Interviewer: The target is a proteinase inhibitor I42 chagasin domain-containing protein from Pseudomonadota, possibly a single domain of it: MIQDVPKGASTVDAEIGRTLEFALPGGGTTGYRWEARPADGVEVKRLPARPAAAFGSAAPDIFQVTPQRAGDIRLQLELRAPWQAQSAETRVVTLRTR

The starting nanobody, numbered sequentially along its chain, is: QVQLVESGGGLVQAGGSLRLSCAASGSISSFSQMGWYRQAPGKQRELVAVILRDGSTYYADSVEGRSTISSDNAKNTVYLQLSSLKPEDTAVYYCNAVRLLTDSPLDYLSYWGQGTQVTVSS

This is the structural model for those sequences.
Amino acid sequence: MIQDVPKGASTVDAEIGRTLEFALPGGGTTGYRWEARPADGVEVKRLPARPAAAFGSAAPDIFQVTPQRAGDIRLQLELRAPWQAQSAETRVVTLRTR
Amino acid sequence: QVQLVESGGGLVQAGGSLRLSCAASGSISSFSQMGWYRQAPGKQRELVAVILRDGSTYYADSVEGRSTISSDNAKNTVYLQLSSLKPEDTAVYYCNAVRLLTDSPLDYLSYWGQGTQVTVSS
Repeated sequence: MIQDVPKGASTVDAEIGRTLEFALPGGGTTGYRWEARPADGVEVKRLPARPAAAFGSAAPDIFQVTPQRAGDIRLQLELRAPWQAQSAETRVVTLRTR
Repeated sequence: QVQLVESGGGLVQAGGSLRLSCAASGSISSFSQMGWYRQAPGKQRELVAVILRDGSTYYADSVEGRSTISSDNAKNTVYLQLSSLKPEDTAVYYCNAVRLLTDSPLDYLSYWGQGTQVTVSS
């Protein structure tokens, strides 16, 4: 089940070894895409891009996230384009992992 | 509604050059960025080059050093000069324009041309 990541900071209940899927709004043709910062205690995989399902919309960026230790794990997602050094937006998901 | 029309494609020998043009039906200074994408048969569309409103440019690694994107605001036209062409450059080349509706790059309108075929023979 894919969960949308809201703007800003959010918290999600998680379990060690159980993969969660997070969706973020895609940048479409602007060249912007979400990237996950490296974080200890969690495996993060960005899924390959899929074609947009609806007219006029960008396909979402999908991340598979598997916690590897208990406790709170901070997952930072940054919206970046290759021609800019600064991220345009940051969203943070705290995985409350048991 | 903005219309984008590409031209300048064709058949060219490897090592040759082409200049692609993208004429807009309205002022190109109103877009936050314009760019060129390409799609070869059986492949996903990939970014080739982008020009931003401030004139700065970006090139995909596959064409860096062999391409130049430029704009002529008076003619509402964006150009892509390709040189040292290779068979792997064979693709349909699409012009794209983006107008941001807010300061967020997720809130935009996107416009595409019909594409122009570039075929590079060995």

Designer: Every structure here is computed, as is each judgment of whether binding rises, falls or holds; none is measured.

Interviewer: The first trial puts methionine in place of Leu106, in the binder's CDR3 loop. What happens?

Designer: Predicted affinity falls. Leu106 rests against the target's Pro25 and Leu79, whereas the variant has no reliable placement. A branched leucine may fit that hydrophobic patch better than a flexible methionine. The starting design remains the parent, the best so far.

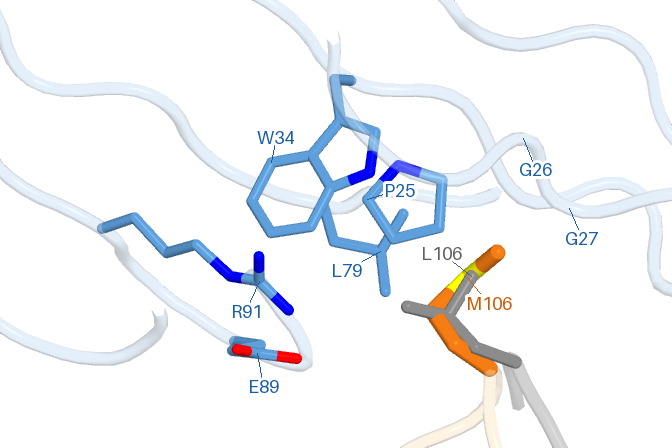
Methionine in place of Leu106 near the target's Pro25 and Leu79, with the old side chain gray, the new one orange and target residues blue. Only one of the repeated predictions is pictured each time, with dashes for its possible hydrogen bonds; the text counts only contacts that most of the models share.

Interviewer: What about phenylalanine in place of Leu100, also in CDR3?

Designer: Predicted binding is improved. The leucine has no consistent partner, but phenylalanine reaches the target's Tyr32, plausibly gaining from contact between aromatic rings. This becomes the parent.

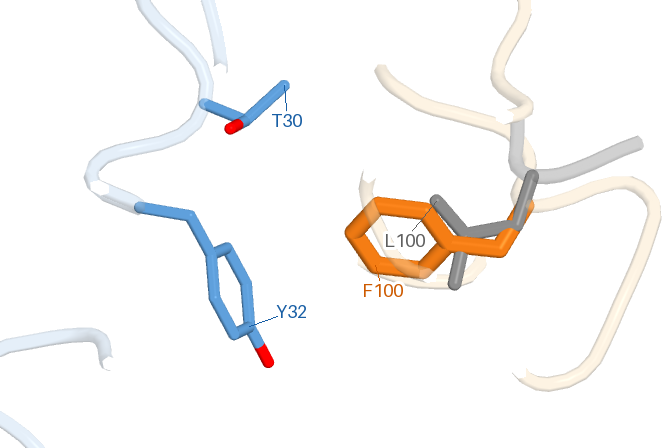
Phenylalanine in place of Leu100, with the target's Thr30 and Tyr32.

Interviewer: Next come serine in place of Tyr58 in CDR2, phenylalanine in place of Pro105 in CDR3, and glutamine in place of Leu106.

Designer: Predicted affinity drops sharply, so the parent stays. There, Tyr58 covers the target's Pro82 and Trp83, while Pro105 meets its Tyr32, Leu79 and Ala88. The variant cannot be placed with confidence. Disturbing several hydrophobic contacts may explain that, but no single swap can be blamed.

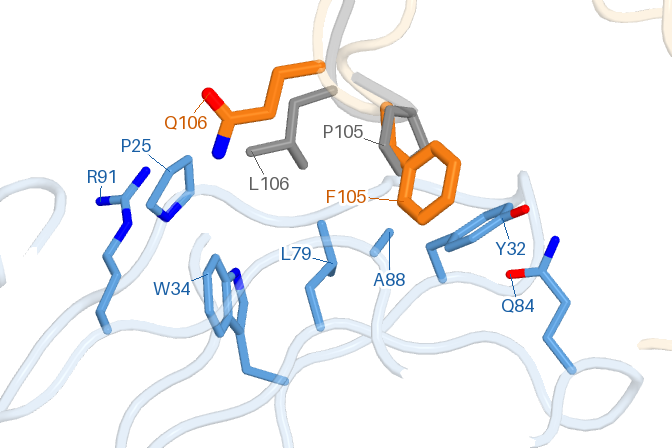
Phenylalanine in place of Pro105 and glutamine in place of Leu106, laid onto the parent's pose near the target's Pro25, Tyr32 and Leu79.

Interviewer: And valine in place of Met34 in CDR1, asparagine in place of Arg53 in CDR2, and phenylalanine in place of Tyr108 in CDR3?

Designer: The set is predicted to be neutral and is not kept. Positions 34 and 53 make no lasting target contact either way. Phenylalanine loses tyrosine's hydrogen bond to the backbone of the target's Gly27 but still lies against Gly27 and Thr30, suggesting the ring matters more than the hydroxyl.

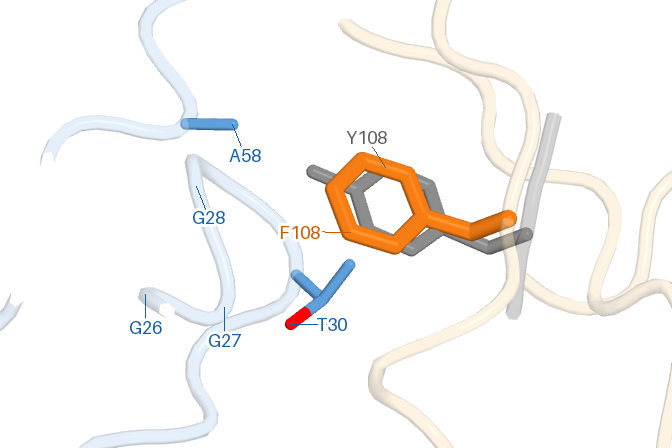
Phenylalanine in place of Tyr108, with the target's Gly27 and Thr30.

Interviewer: How does CDR3 take histidine in place of Val98 and tryptophan in place of Tyr108?

Designer: Predicted affinity increases, giving a new parent. Histidine keeps valine's contact with the target's Thr30 and adds packing and a hydrogen bond to Thr29. Tryptophan gives up the Gly27 hydrogen bond but spreads onto the target's Gly28 and Ala58. Glycines leave backbone exposed, which may suit a broad ring, though either swap could supply the gain.

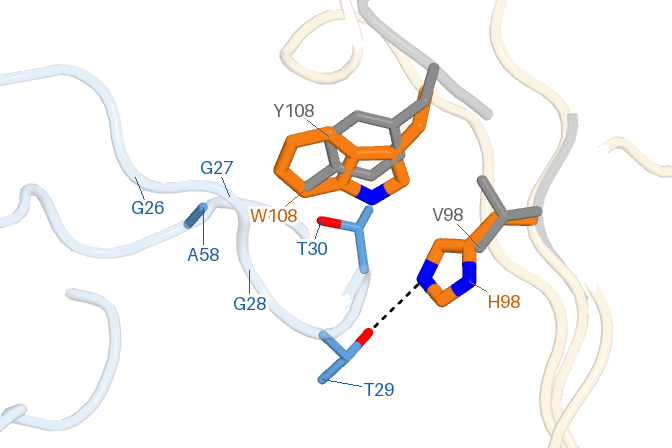
Histidine in place of Val98 and tryptophan in place of Tyr108, with the target's Gly27, Gly28, Thr29, Thr30 and Ala58.

Interviewer: Now take alanine in place of Gln33 in CDR1, with isoleucine in place of His98 and threonine in place of Ser104 in CDR3.

Designer: That design is much less likely to bind, by the model, and is dropped. Its pose is uncertain. Alanine and isoleucine cannot reproduce the hydrogen bonds from Gln33 to the target's Thr30 backbone and from His98 to its Thr29, which may contribute. Ser104 has no regular contact to lose.

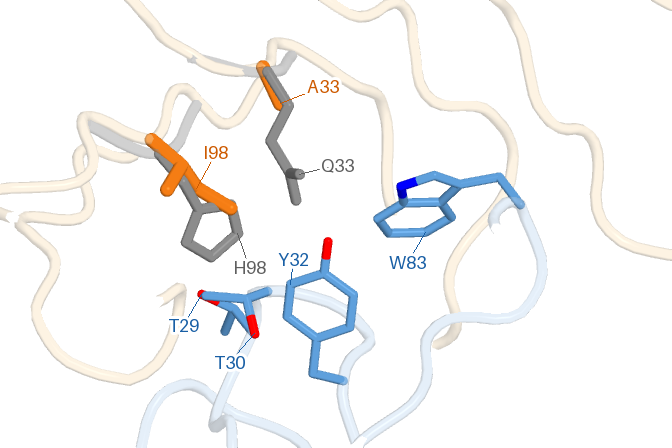
Alanine in place of Gln33 and isoleucine in place of His98, with the target's Thr29, Thr30 and Trp83.

Interviewer: What of asparagine in place of His98, threonine in place of Leu106 and serine in place of Trp108?

Designer: Together they are predicted to be strongly deleterious, and the parent stands. No dependable pose emerges. These smaller, polar side chains probably cover less of the target's Pro25, Leu79 and loop from Gly27 to Thr30.

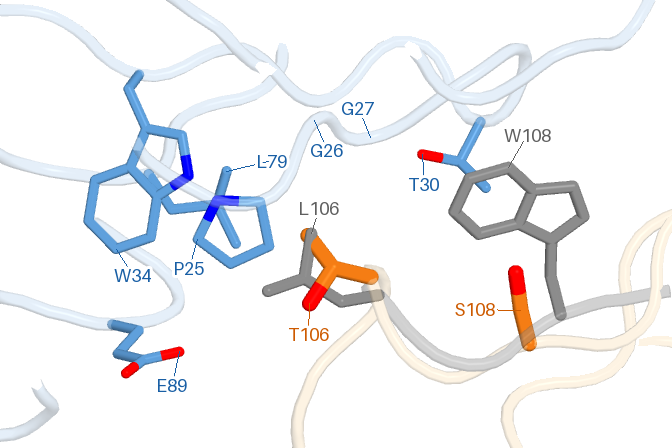
Threonine in place of Leu106 and serine in place of Trp108, with the target's Pro25, Gly27, Thr30 and Leu79.

Interviewer: Suppose we have valine in place of His98, arginine in place of Pro105 and phenylalanine in place of Trp108.

Designer: Predicted binding is essentially unchanged, so none is adopted. On the target, valine loses Thr29, phenylalanine loses Gly28 and Ala58, and arginine keeps Tyr32 and Ala88 but not Leu79. The contacts don't explain why these losses are tolerated.

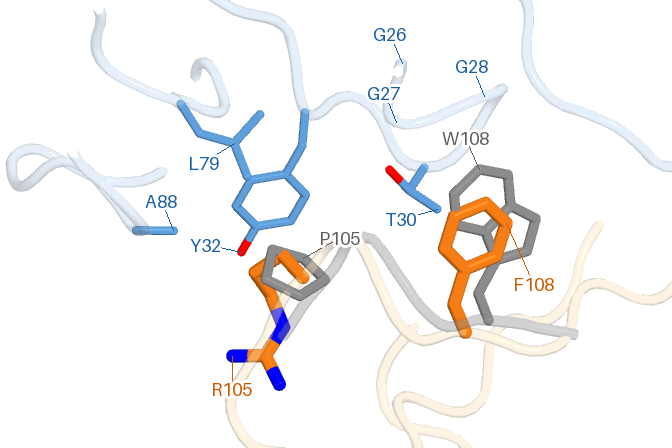
Arginine in place of Pro105 and phenylalanine in place of Trp108, with the target's Gly27, Thr30, Tyr32 and Ala88.

Interviewer: And valine in place of His98 alone?

Designer: Predicted affinity decreases, so histidine stays. Valine touches the target's Thr30 but neither packs against nor hydrogen-bonds to Thr29. That contact appears useful in this parent, and the accompanying swaps in the previous trial may offset its loss.

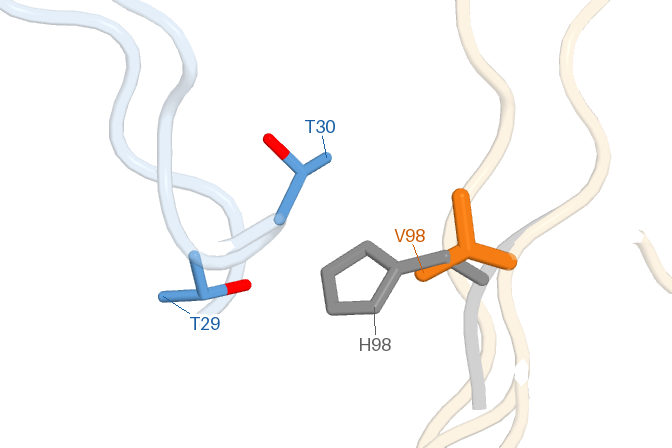
Valine in place of His98, with the target's Thr29 and Thr30.

Interviewer: This trial combines aspartate in place of Asn96, at the base of CDR3, with valine in place of His98 and phenylalanine in place of Trp108.

Designer: Predicted affinity rises, and all three enter the parent. Valine and phenylalanine give up the same contacts as before. But where Asn96 only grazes the target's Thr29, aspartate sits against it and forms a hydrogen bond, perhaps taking over histidine's role. The binder's framework also engages: Tyr37 gains a hydrogen bond to the target's Gly31 backbone and contact with its Phe55, while Gln44 bonds to the target's Ala49 backbone. Aspartate is a plausible contributor, but is not tested alone.

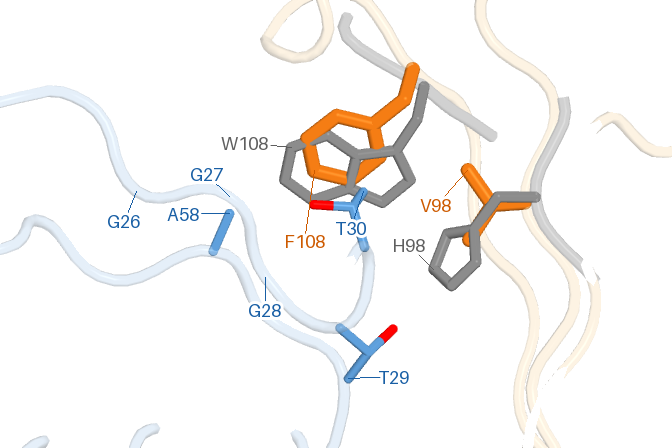
Valine in place of His98 and phenylalanine in place of Trp108, with the target's Gly27, Thr29 and Thr30.

Interviewer: What does proline in place of Ser110 do, late in CDR3?

Designer: It is predicted to be neutral and is left out. Serine skims the target's Thr29 and Gly56, proline only Thr29. The binder also loses hydrogen bonds from Arg45 to the target's Phe55 backbone and from Asp96 to Thr29, plus Phe100's contact with Tyr32. Why that costs so little is unclear.

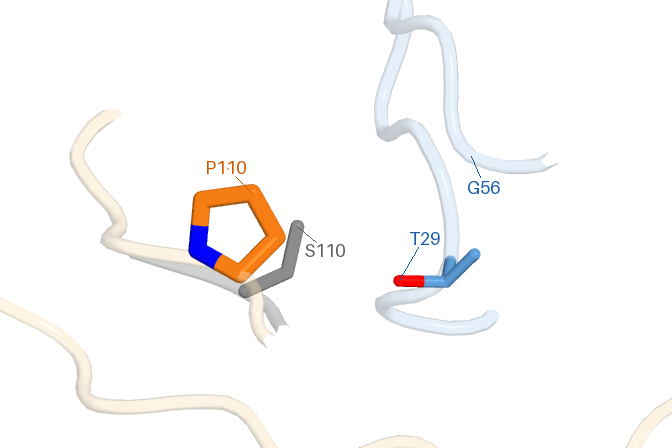
Proline in place of Ser110, with the target's Thr29 and Gly56.

Interviewer: Consider histidine in place of Tyr58, threonine in place of Phe100 and isoleucine in place of Leu106.

Designer: Predicted binding is greatly reduced, and the parent is retained. The model finds no convincing arrangement. Threonine removes the ring lying on the target's Thr30 and Tyr32, and isoleucine's earlier branch may fit Pro25 and Leu79 poorly.

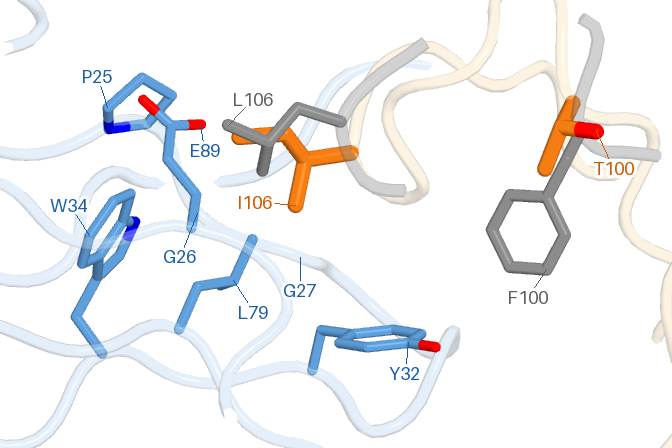
Threonine in place of Phe100 and isoleucine in place of Leu106, with the target's Pro25, Tyr32 and Leu79.

Interviewer: How about histidine in place of Tyr58 by itself?

Designer: Predicted affinity holds about steady, and tyrosine stays. Either ring lies against the target's Pro82 and Trp83. That points to the swaps at 100 and 106, or the combination, as the source of the preceding loss.

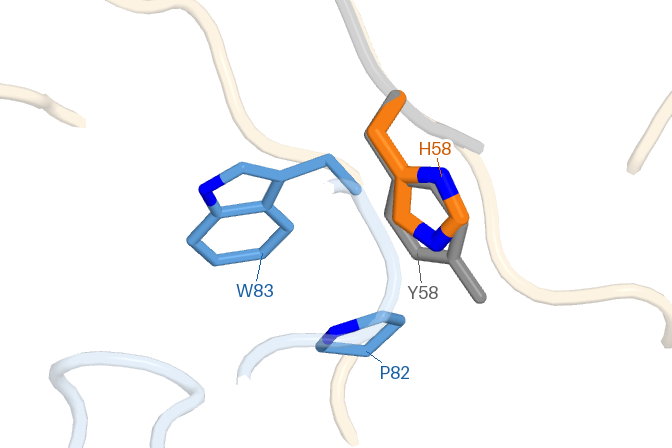
Histidine in place of Tyr58, with the target's Pro82 and Trp83.

Interviewer: Then threonine in place of Val50, in CDR2, and tyrosine in place of Phe108?

Designer: The design is about as likely to bind, by the model, so the parent is unchanged. Threonine, shaped much like valine, keeps contact with the target's Trp83. Tyrosine restores the hydrogen bond to the target's Gly27 backbone, again with no evident benefit.

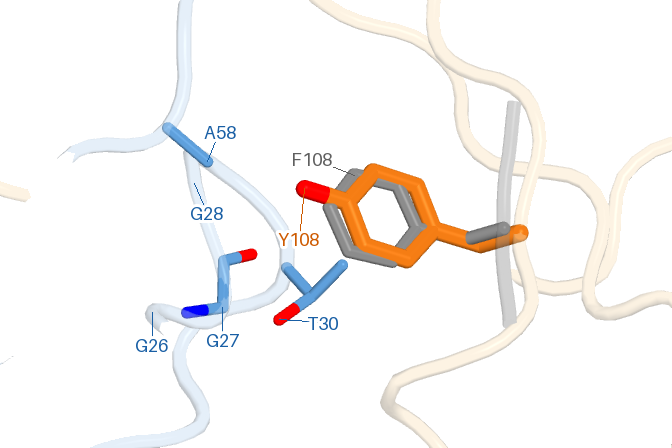
Tyrosine in place of Phe108, with the target's Gly27 and Thr30.

Interviewer: What follows from tryptophan in place of Tyr58, arginine in place of Pro105 and isoleucine in place of Phe108?

Designer: Predicted affinity falls, and the set is discarded. Tryptophan keeps the target's Pro82 and Trp83, arginine trades Leu79 for a hydrogen bond to Tyr32, and isoleucine keeps Thr30 but loses Gly27. Elsewhere, the binder's Leu47 gains Trp83 while Arg45 loses its bond to Phe55. The missing flat ring at 108 is a possible cause, though not isolated.

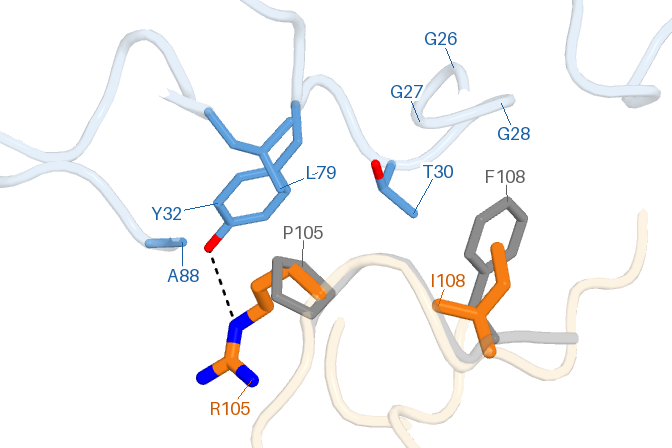
Arginine in place of Pro105 and isoleucine in place of Phe108, with the target's Gly27, Thr30 and Tyr32.

Interviewer: And phenylalanine in place of Leu52, in CDR2, with leucine in place of Asp96?

Designer: Predicted affinity decreases steeply, so neither is kept. Position 52 still meets the target's Trp83. Leucine touches the target's Thr29 but cannot hydrogen-bond to it, and the Tyr37 and Gln44 contacts that arrived with aspartate disappear. This suggests Asp96 helps seat the framework, although the bulkier residue at 52 may also matter.

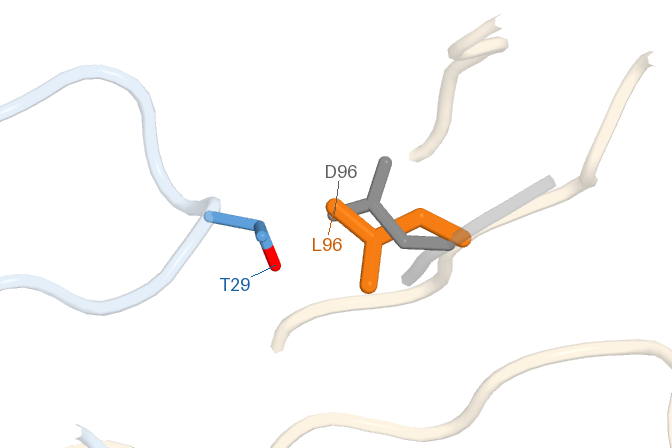
Leucine in place of Asp96, with the target's Thr29.

Interviewer: What about leucine in place of Gln33, arginine in place of Pro105 and alanine in place of Ser110?

Designer: The combination is predicted to be beneficial and becomes the parent. Leucine exchanges glutamine's hydrogen bond to the target's Thr30 backbone for hydrophobic contact with Trp83. Arginine lies along the target's Tyr32 and Ala88, leaving Leu79, and alanine just brushes Thr29. Better coverage of Trp83 could explain the gain, but the credit cannot be divided.

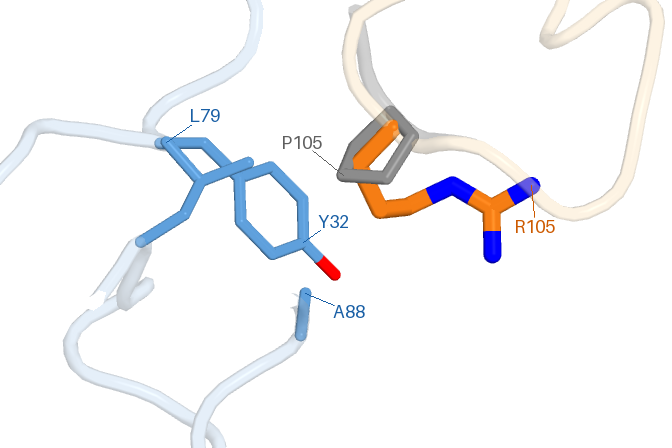
Arginine in place of Pro105, with the target's Tyr32, Leu79 and Ala88.

Interviewer: Which design is best overall?

Designer: That one, with a confidently modelled interface and far better predicted binding than the start. It carries Leu33, Asp96, Phe100, Arg105, Phe108 and Ala110: QVQLVESGGGLVQAGGSLRLSCAASGSISSFSLMGWYRQAPGKQRELVAVILRDGSTYYADSVEGRSTISSDNAKNTVYLQLSSLKPEDTAVYYCDAVRFLTDSRLDFLAYWGQGTQVTVSS

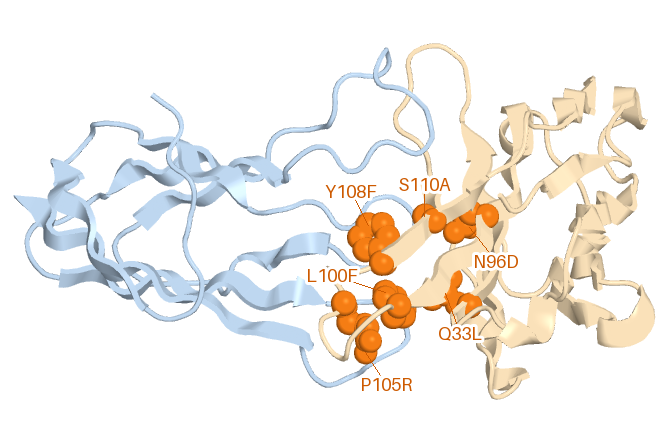
The whole final complex, with the target pale blue, the binder pale orange and side chains that differ from the start as orange spheres.

Interviewer: So what does this target want from a binder?

Designer: The predictions favor aromatic rings at binder positions 100, against the target's Thr30 and Tyr32, and 108, against its Gly27 and Thr30. They favor leucine at 106 on the target's Pro25 and Leu79, and aspartate at 96 beside its Thr29, though that hydrogen bond is absent from the final model. Valine suffices at 98 in the designs with Asp96, and 105 accepts proline or arginine.

The target's Trp83 suits a largely hydrophobic surround from the binder's Leu33, Val50, Leu52 and a ring at 58. In the framework, Tyr37, Gln44 and Arg45 hydrogen-bond to target backbone, while Tyr94 and Trp112 help cover the target's Phe55.

The predictions argue against replacing Leu106, even with methionine. On the weaker evidence of combined swaps, they also disfavor removing the rings at 58, 100 or 108, or making position 96 hydrophobic.